# Sequence changes in a nanobody designed against a *Methylotuvimicrobium alcaliphilum* protein

The target was the dinitrogenase iron-molybdenum cofactor biosynthesis domain-containing protein of *Methylotuvimicrobium alcaliphilum*.

Target sequence: MTMKIAVASQNRKEVTGHTGRCRKFWIYRVEHESVTGKEILELTKEQSFHETSRLEPTPLDDINVLICGGIGDGLARRLAEKNIKVLVTKMIEPDLAIEAFLKGTLKTEPIEHHEHKH

Starting nanobody, numbered sequentially rather than by an antibody scheme: QVQLVEYGGGSVQAGGYLRLSCVASGSISDIYYMGWYRQAPGKERELVASIYFDIITLYADSVKGRFTISRDNAKNTVYLQMNSLKPEDTAVYYCAARGLNGDGIIYWGQGTQVTVSS

The two are predicted to dock like this:
Amino acid sequence: MTMKIAVASQNRKEVTGHTGRCRKFWIYRVEHESVTGKEILELTKEQSFHETSRLEPTPLDDINVLICGGIGDGLARRLAEKNIKVLVTKMIEPDLAIEAFLKGTLKTEPIEHHEHKH
Amino acid sequence: QVQLVEYGGGSVQAGGYLRLSCVASGSISDIYYMGWYRQAPGKERELVASIYFDIITLYADSVKGRFTISRDNAKNTVYLQMNSLKPEDTAVYYCAARGLNGDGIIYWGQGTQVTVSS
């Protein structure tokens, strides 16, 4: 089984701090504790989490882990219902965040209530 | 400081089964990864199966379809169900664990012998 890890990265260079509006995600494939693939996934505006309901399928539904710089509580619950583990980090570079995750050195932050929706 | 103790090793005929368990104790609050490794005489230690966050399982190709890893977070215990055992599965089996937010240290158990006779 291959593990898929998404990193929210709107500018393709840095981990994005607001996942709900993010449309670009690095998708890392992990086999045998190492990265075996990396590709960019770009959502259309209509496919973004901001524009979709929790019941709608998304291109990200098959990932196992999402790493981001920030996420709202409502979206975090939506992803948890799909068995997607969310990790919030202050790390800047996506490749380094993945490396740190695999090595057990990734520093994570609590999911905080920055904004109440619903 | 995590201590791991393996149980369930022994001798079995080819085609048989064994269930290994590994109990973690100590400072275990951030363990996100547990895995089973094995080492046969004269060979390097190799990954057999791993589990992330009690839901994401990965297997070596040599054991897929025969071995199943699972985790009981309430008991901080990881299991390896080994079915359809072959003489090639003979090895010392080691439990490993790694914490998130850590310094990258892998904790190892002492190992348990599994012997599969023709």

Nothing was measured experimentally; all structures and effects on binding were computational predictions.

## 1. N101D

The variant carrying N101D in CDR3 was predicted to bind less well than the parent sequence (the best design so far, here the starting nanobody). Binder Asn101 had hydrogen-bonded to the backbone of target Leu106 and to both backbone and side chain of Thr108. Aspartate only rested against target Lys107, and binder Leu58 lost contact with target Thr2. Unlike an amide, a carboxylate cannot donate hydrogen bonds, which may have made it a poorer partner for this loop.

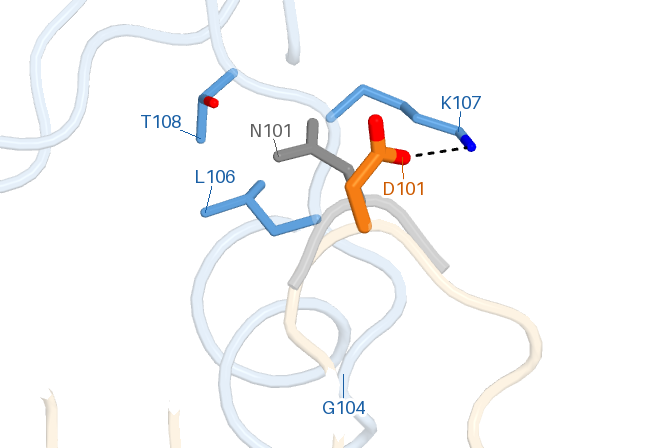
N101D beside target Gly104, Leu106, Lys107 and Thr108, with the old side chain in gray, the new in orange and target residues in blue. Dashes in these pictures mark polar contacts in a single prediction; the description keeps to bonds found in a majority of the models.

## 2. D54G and N101S

With D54G in CDR2 and N101S in CDR3, predicted binding went up. Binder position 54 made no consistent target contact before or after. Ser101 gave up the bonds to target Thr108, but hydrogen-bonded to Lys107 and the Leu106 backbone. Its neighbor Leu100 left target Thr108, packed against Phe101 and gained backbone hydrogen bonds with Thr105 and Leu106. The smaller serine may have let CDR3 settle along the target loop, although neither change was tested alone. Both were carried forward.

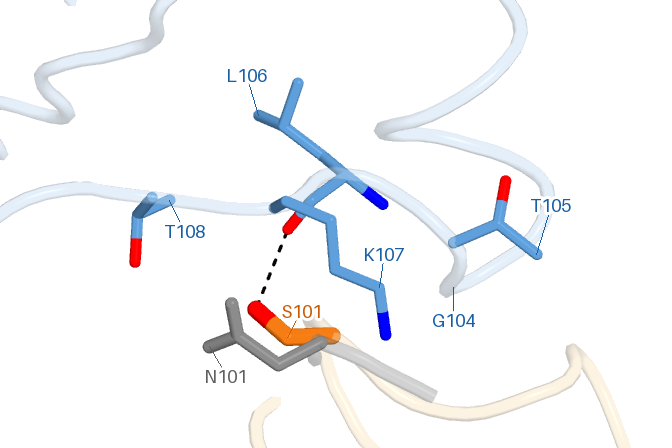
N101S beside target residues Gly104 to Thr108.

## 3. Y32L and Y33L

The CDR1 changes Y32L and Y33L were expected to weaken the complex greatly. Binder Leu32 still touched target Phe101, but lacked the tyrosine's hydrogen bond to that residue's backbone and its contact with Gly104. Binder Leu33 only grazed target Glu33, to which Tyr33 had hydrogen-bonded. Binder Leu47, Phe53 and Leu58 each lost a contact too. Removing two hydroxyl donors was a plausible cause.

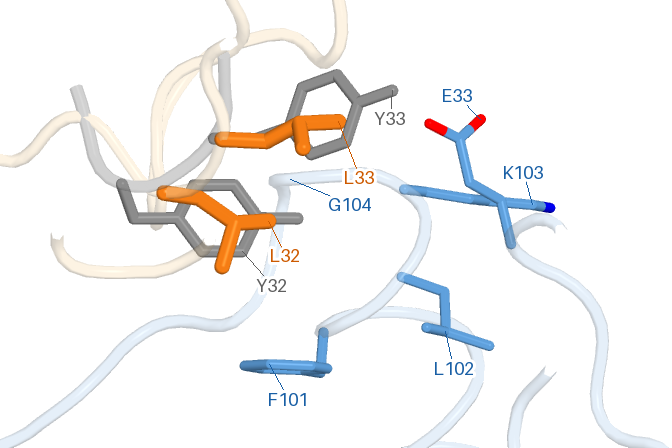
Y32L and Y33L with target Glu33 and Phe101 to Gly104.

## 4. Y33P and D103N

Modelled binding after Y33P in CDR1 and D103N in CDR3 moved sharply downward from that of the parent sequence. Proline lost the hydrogen bond to target Glu33, whereas binder residue 103 only brushed target Gly104 and Thr105 in either form. Binder Tyr32 switched its hydrogen bond from target Phe101 to Leu106, and binder Arg98 lost its bond to Leu102. Proline, which also constrains the backbone, seemed the likelier cause but was not isolated.

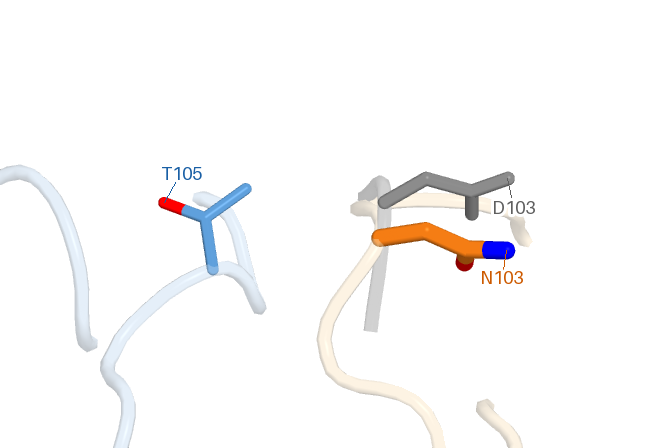
D103N beside target Thr105.

## 5. Y32L and S101E

The variant carrying Y32L and S101E was predicted to underperform the parent sequence. Binder Leu32 again lacked the hydrogen bond to the backbone of target Phe101. Binder Glu101 reached target Thr108 and hydrogen-bonded there, but lost serine's bond to the Leu106 backbone. Framework residues Tyr37 and Leu47 also let go of target Glu33. The new bonds apparently did not offset these losses.

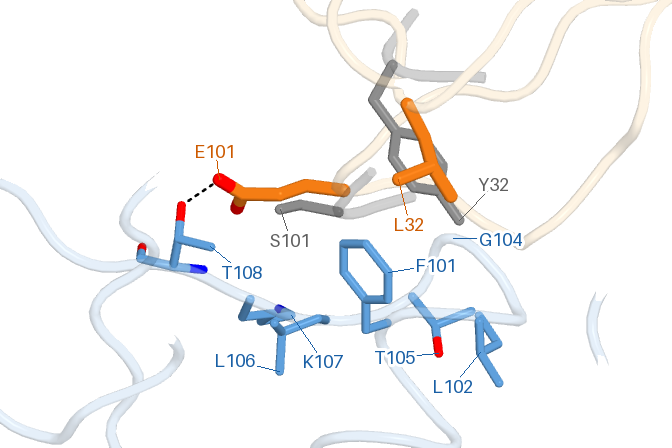
S101E and Y32L with target Phe101, Leu102 and Gly104 to Thr108.

## 6. F53V and L100H

When F53V in CDR2 and L100H in CDR3 were introduced, predicted binding fell steeply. In the parent sequence, both residues lay against target Leu87 and Phe101, and Phe53 also met Lys85. The variant could not be placed reliably on the target, so its contacts were unknown. Shrinking one side chain and making the other polar may have left this hydrophobic patch poorly covered.

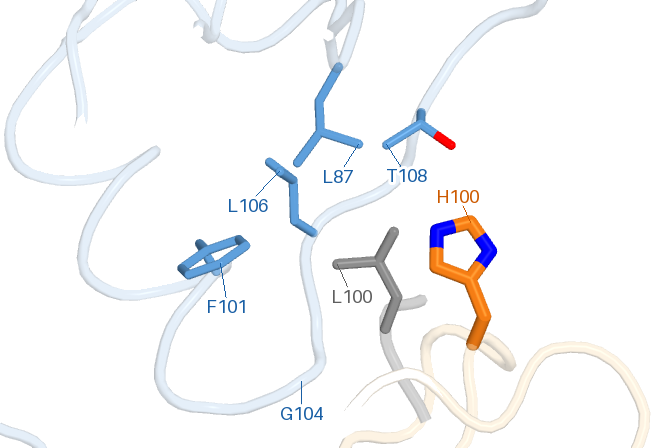
L100H, with the variant overlaid on the parent's pose, near target Leu87, Phe101, Gly104, Leu106 and Thr108.

## 7. I56L

The CDR2 change I56L was expected to weaken the complex severely. Binder Ile56 had fitted against target Met3 and Asn64, and with leucine no dependable binding arrangement emerged. Because the two side chains are isomers, the result suggested that branching mattered here as well as hydrophobicity, either for the fit or for the shape of CDR2.

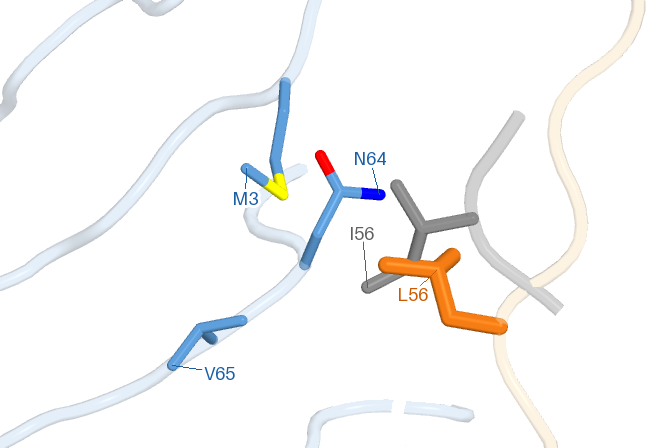
I56L beside target Met3, Asn64 and Val65.

## 8. G104F

Computed binding after G104F in CDR3 moved far below that of the parent sequence. Binder Gly104 had only skimmed target Lys103, Gly104 and Thr105, and the variant's position on the target was uncertain. There may have been no room for a ring, or CDR3 may have needed the backbone flexibility of glycine.

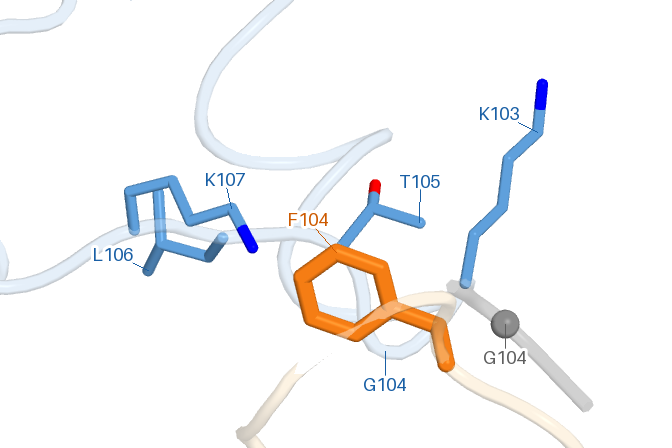
G104F, with the variant overlaid on the parent's pose, near target Lys103 to Lys107.

## 9. S101T

The variant carrying S101T was predicted to underperform the parent sequence by a wide margin. Binder Thr101 kept none of serine's contacts with target Leu106 and Lys107. Binder Leu100 also lost its packing against target Leu87 and Phe101 and its backbone bond to Thr105, although a new backbone bond joined the Gly104 residues of the two chains. Threonine retains the hydroxyl, so its extra methyl group probably disturbed the seating of CDR3.

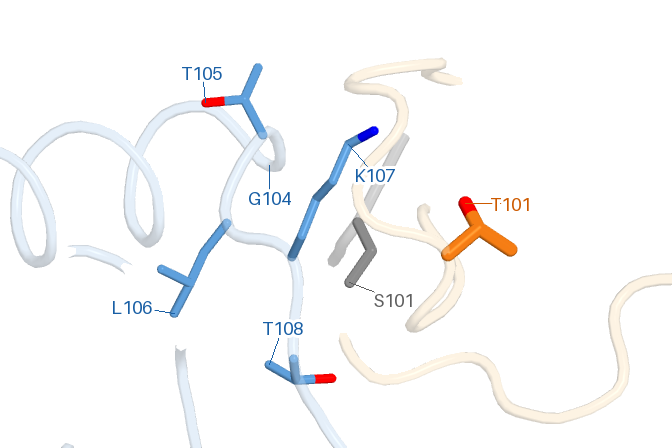
S101T beside target residues Gly104 to Thr108.

## 10. Y33K and L100Q

With Y33K and L100Q, predicted binding went down markedly. Binder Lys33 formed a salt bridge with target Glu33 in place of the tyrosine's hydrogen bond. Binder Gln100, however, lost leucine's packing against target Leu87 and Phe101 and its backbone bonds to Thr105 and Leu106, and binder Ser101 and Gly102 each lost a hydrogen bond. Polar glutamine probably suited the hydrophobic patch poorly, but the separate effect of lysine remained unknown.

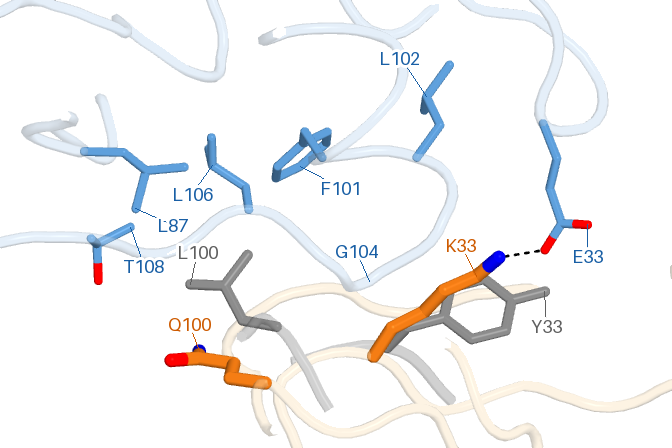
L100Q and Y33K with target residues including Glu33, Leu87, Phe101 and Leu106.

## 11. S101D

The change S101D was expected to weaken the complex. Binder Asp101 made only glancing contact with the target loop, without serine's hydrogen bonds to Leu106 and Lys107, and binder Leu100 lost its backbone bond to target Thr105. As in the first variant, aspartate appeared ill suited to a site that offered mainly backbone groups, despite the positive charge of nearby target Lys107.

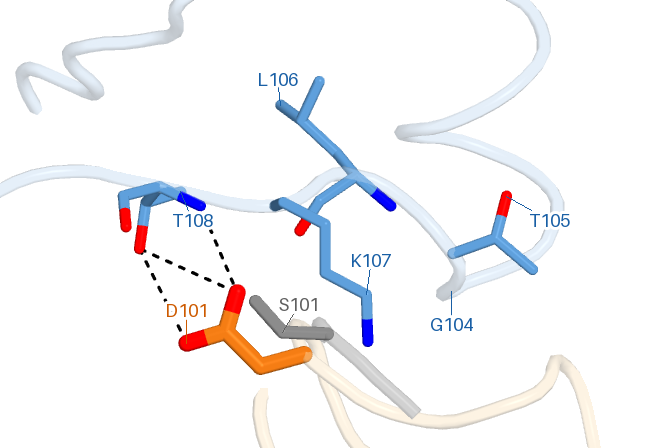
S101D beside target residues Gly104 to Thr108.

## 12. I55V and L100V

Modelled binding after I55V in CDR2 and L100V in CDR3 moved strongly downward. Binder Ile55 had only a marginal contact to lose, with target Asn83. Val100 retained none of leucine's packing or backbone bonds, and binder Ser101, Leu47 and Leu58 each lost a contact. Valine may have been too short to reach target Leu87 and Phe101, though a contribution from I55V could not be excluded.

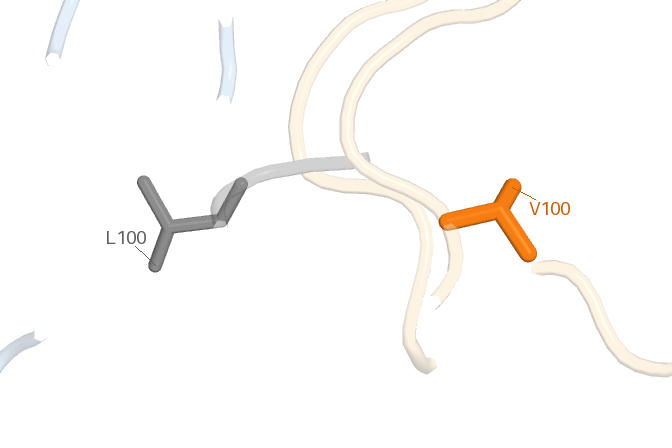
L100V, with the parent overlaid on the variant's pose and no target residue near enough to draw.

## 13. L58A and S101T

The variant carrying L58A in CDR2 and S101T in CDR3 was predicted to bind much less well than the parent sequence. Binder Leu58 had covered target Thr2 and Met3, while Ser101 had held target Leu106 and Lys107. No reliable complex was obtained for comparison. Since S101T alone had already been very damaging, the cost of the short alanine could not be determined.

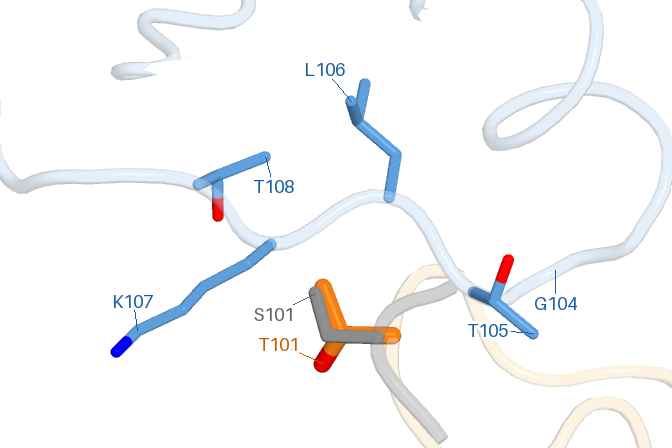
S101T near target residues Gly104 to Thr108.

## 14. M34N

When M34N was made in CDR1, predicted binding went up. Neither methionine nor asparagine made consistent contact with the target, so the contacts did not explain the gain. This position usually faces into the nanobody fold, and an indirect effect on the adjacent Tyr32 and Tyr33 was one possibility. M34N joined D54G and N101S in the parent sequence.

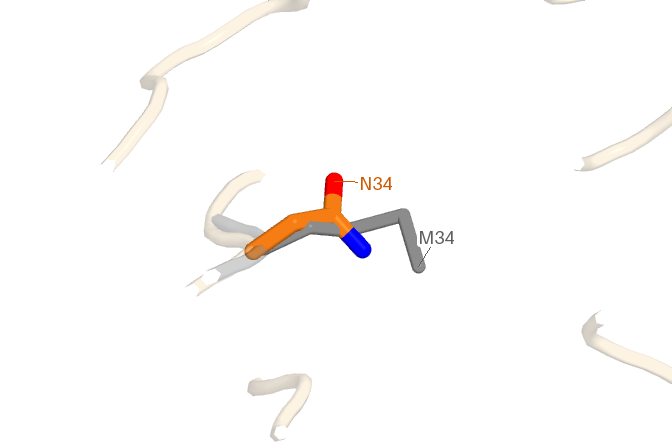
M34N, with no target residue near enough to draw.

## 15. L58N

The change L58N was expected to weaken the complex substantially. Binder Leu58 had packed against target Thr2 and Met3, whereas asparagine merely brushed Met1 and His32. Binder Arg98 also lost its hydrogen bond to the backbone of target Lys103. This single change suggested that the surface around target Met3 needed a hydrophobic partner, for which an amide of similar size could not substitute.

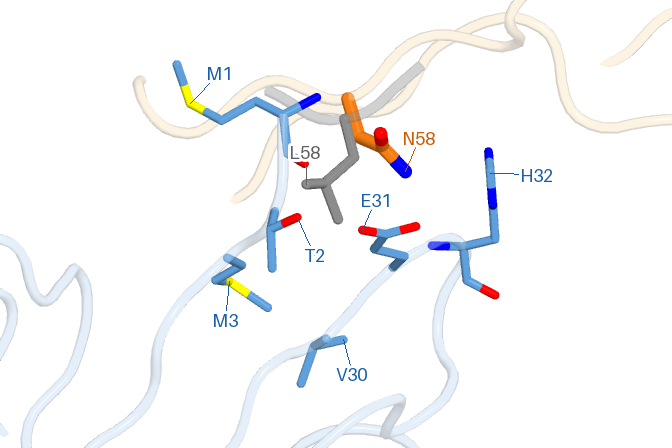
L58N beside target Met1 to Met3 and Val30 to His32.

## 16. G99N and S101N

Computed binding after the CDR3 changes G99N and S101N moved neither clearly up nor down. Binder residue 99 only grazed target Gly104 in either form. The restored Asn101 kept a hydrogen bond to the target Leu106 backbone and added bonds to Lys107 and Thr108, but binder Leu100 shifted from target Leu87 and Phe101 to Thr108. The polar gains may have balanced the lost packing. The parent sequence was retained.

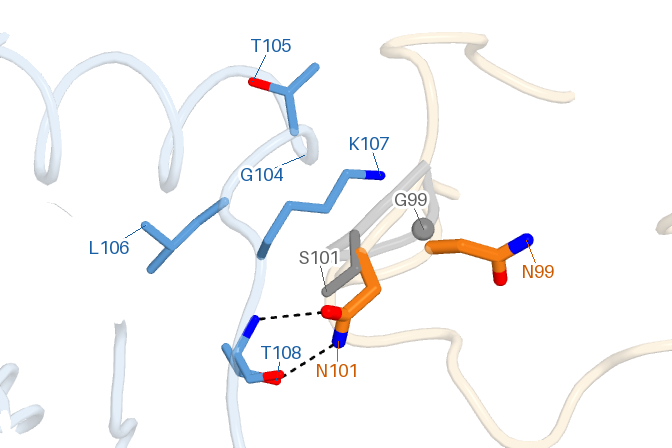
S101N and G99N beside target residues Gly104 to Thr108.

## Final design and target preferences

The best design was variant 14, which carried M34N, D54G and N101S. It was predicted to bind far better than the starting nanobody, with a confidently modelled interface.

Final sequence: QVQLVEYGGGSVQAGGYLRLSCVASGSISDIYYNGWYRQAPGKERELVASIYFGIITLYADSVKGRFTISRDNAKNTVYLQMNSLKPEDTAVYYCAARGLSGDGIIYWGQGTQVTVSS

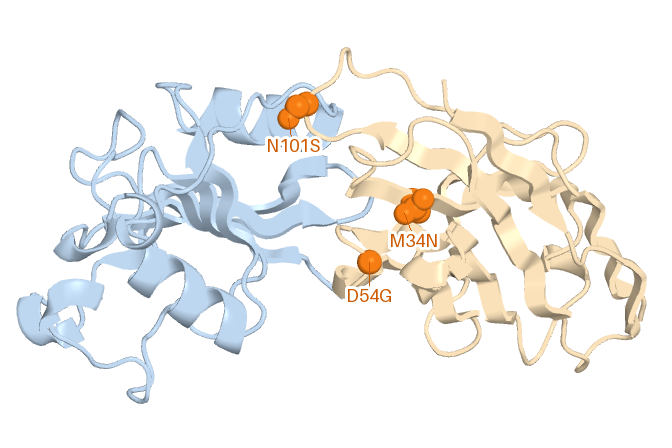
The final complex, with the target in pale blue, the binder in pale orange and the side chains changed from the start as orange spheres.

The predictions favored hydrophobic cover for two target patches. Binder Phe53 and Leu100 covered target Leu87 and Phe101, while binder Tyr52, Ile56 and Leu58 surrounded target Met3. Variants with smaller or more polar residues at 53, 58 or 100 fared badly, although only L58N was tested alone, and position 56 did not tolerate even leucine.

They also favored hydrogen bonds from binder Tyr33 and Tyr37 to target Glu33, and from binder Tyr32, Arg98, Leu100, Ser101 and Gly102 to the target backbone between Phe101 and Leu106. Binder position 101 did best with neutral serine or asparagine, both of which kept a bond to target Leu106. Away from direct contact, the predictions favored Asn34 and accommodated Gly54. They argued against threonine or acidic residues at binder position 101, a bulky ring in place of binder Gly104 and, on the evidence of paired changes, replacement of Tyr32 or Tyr33.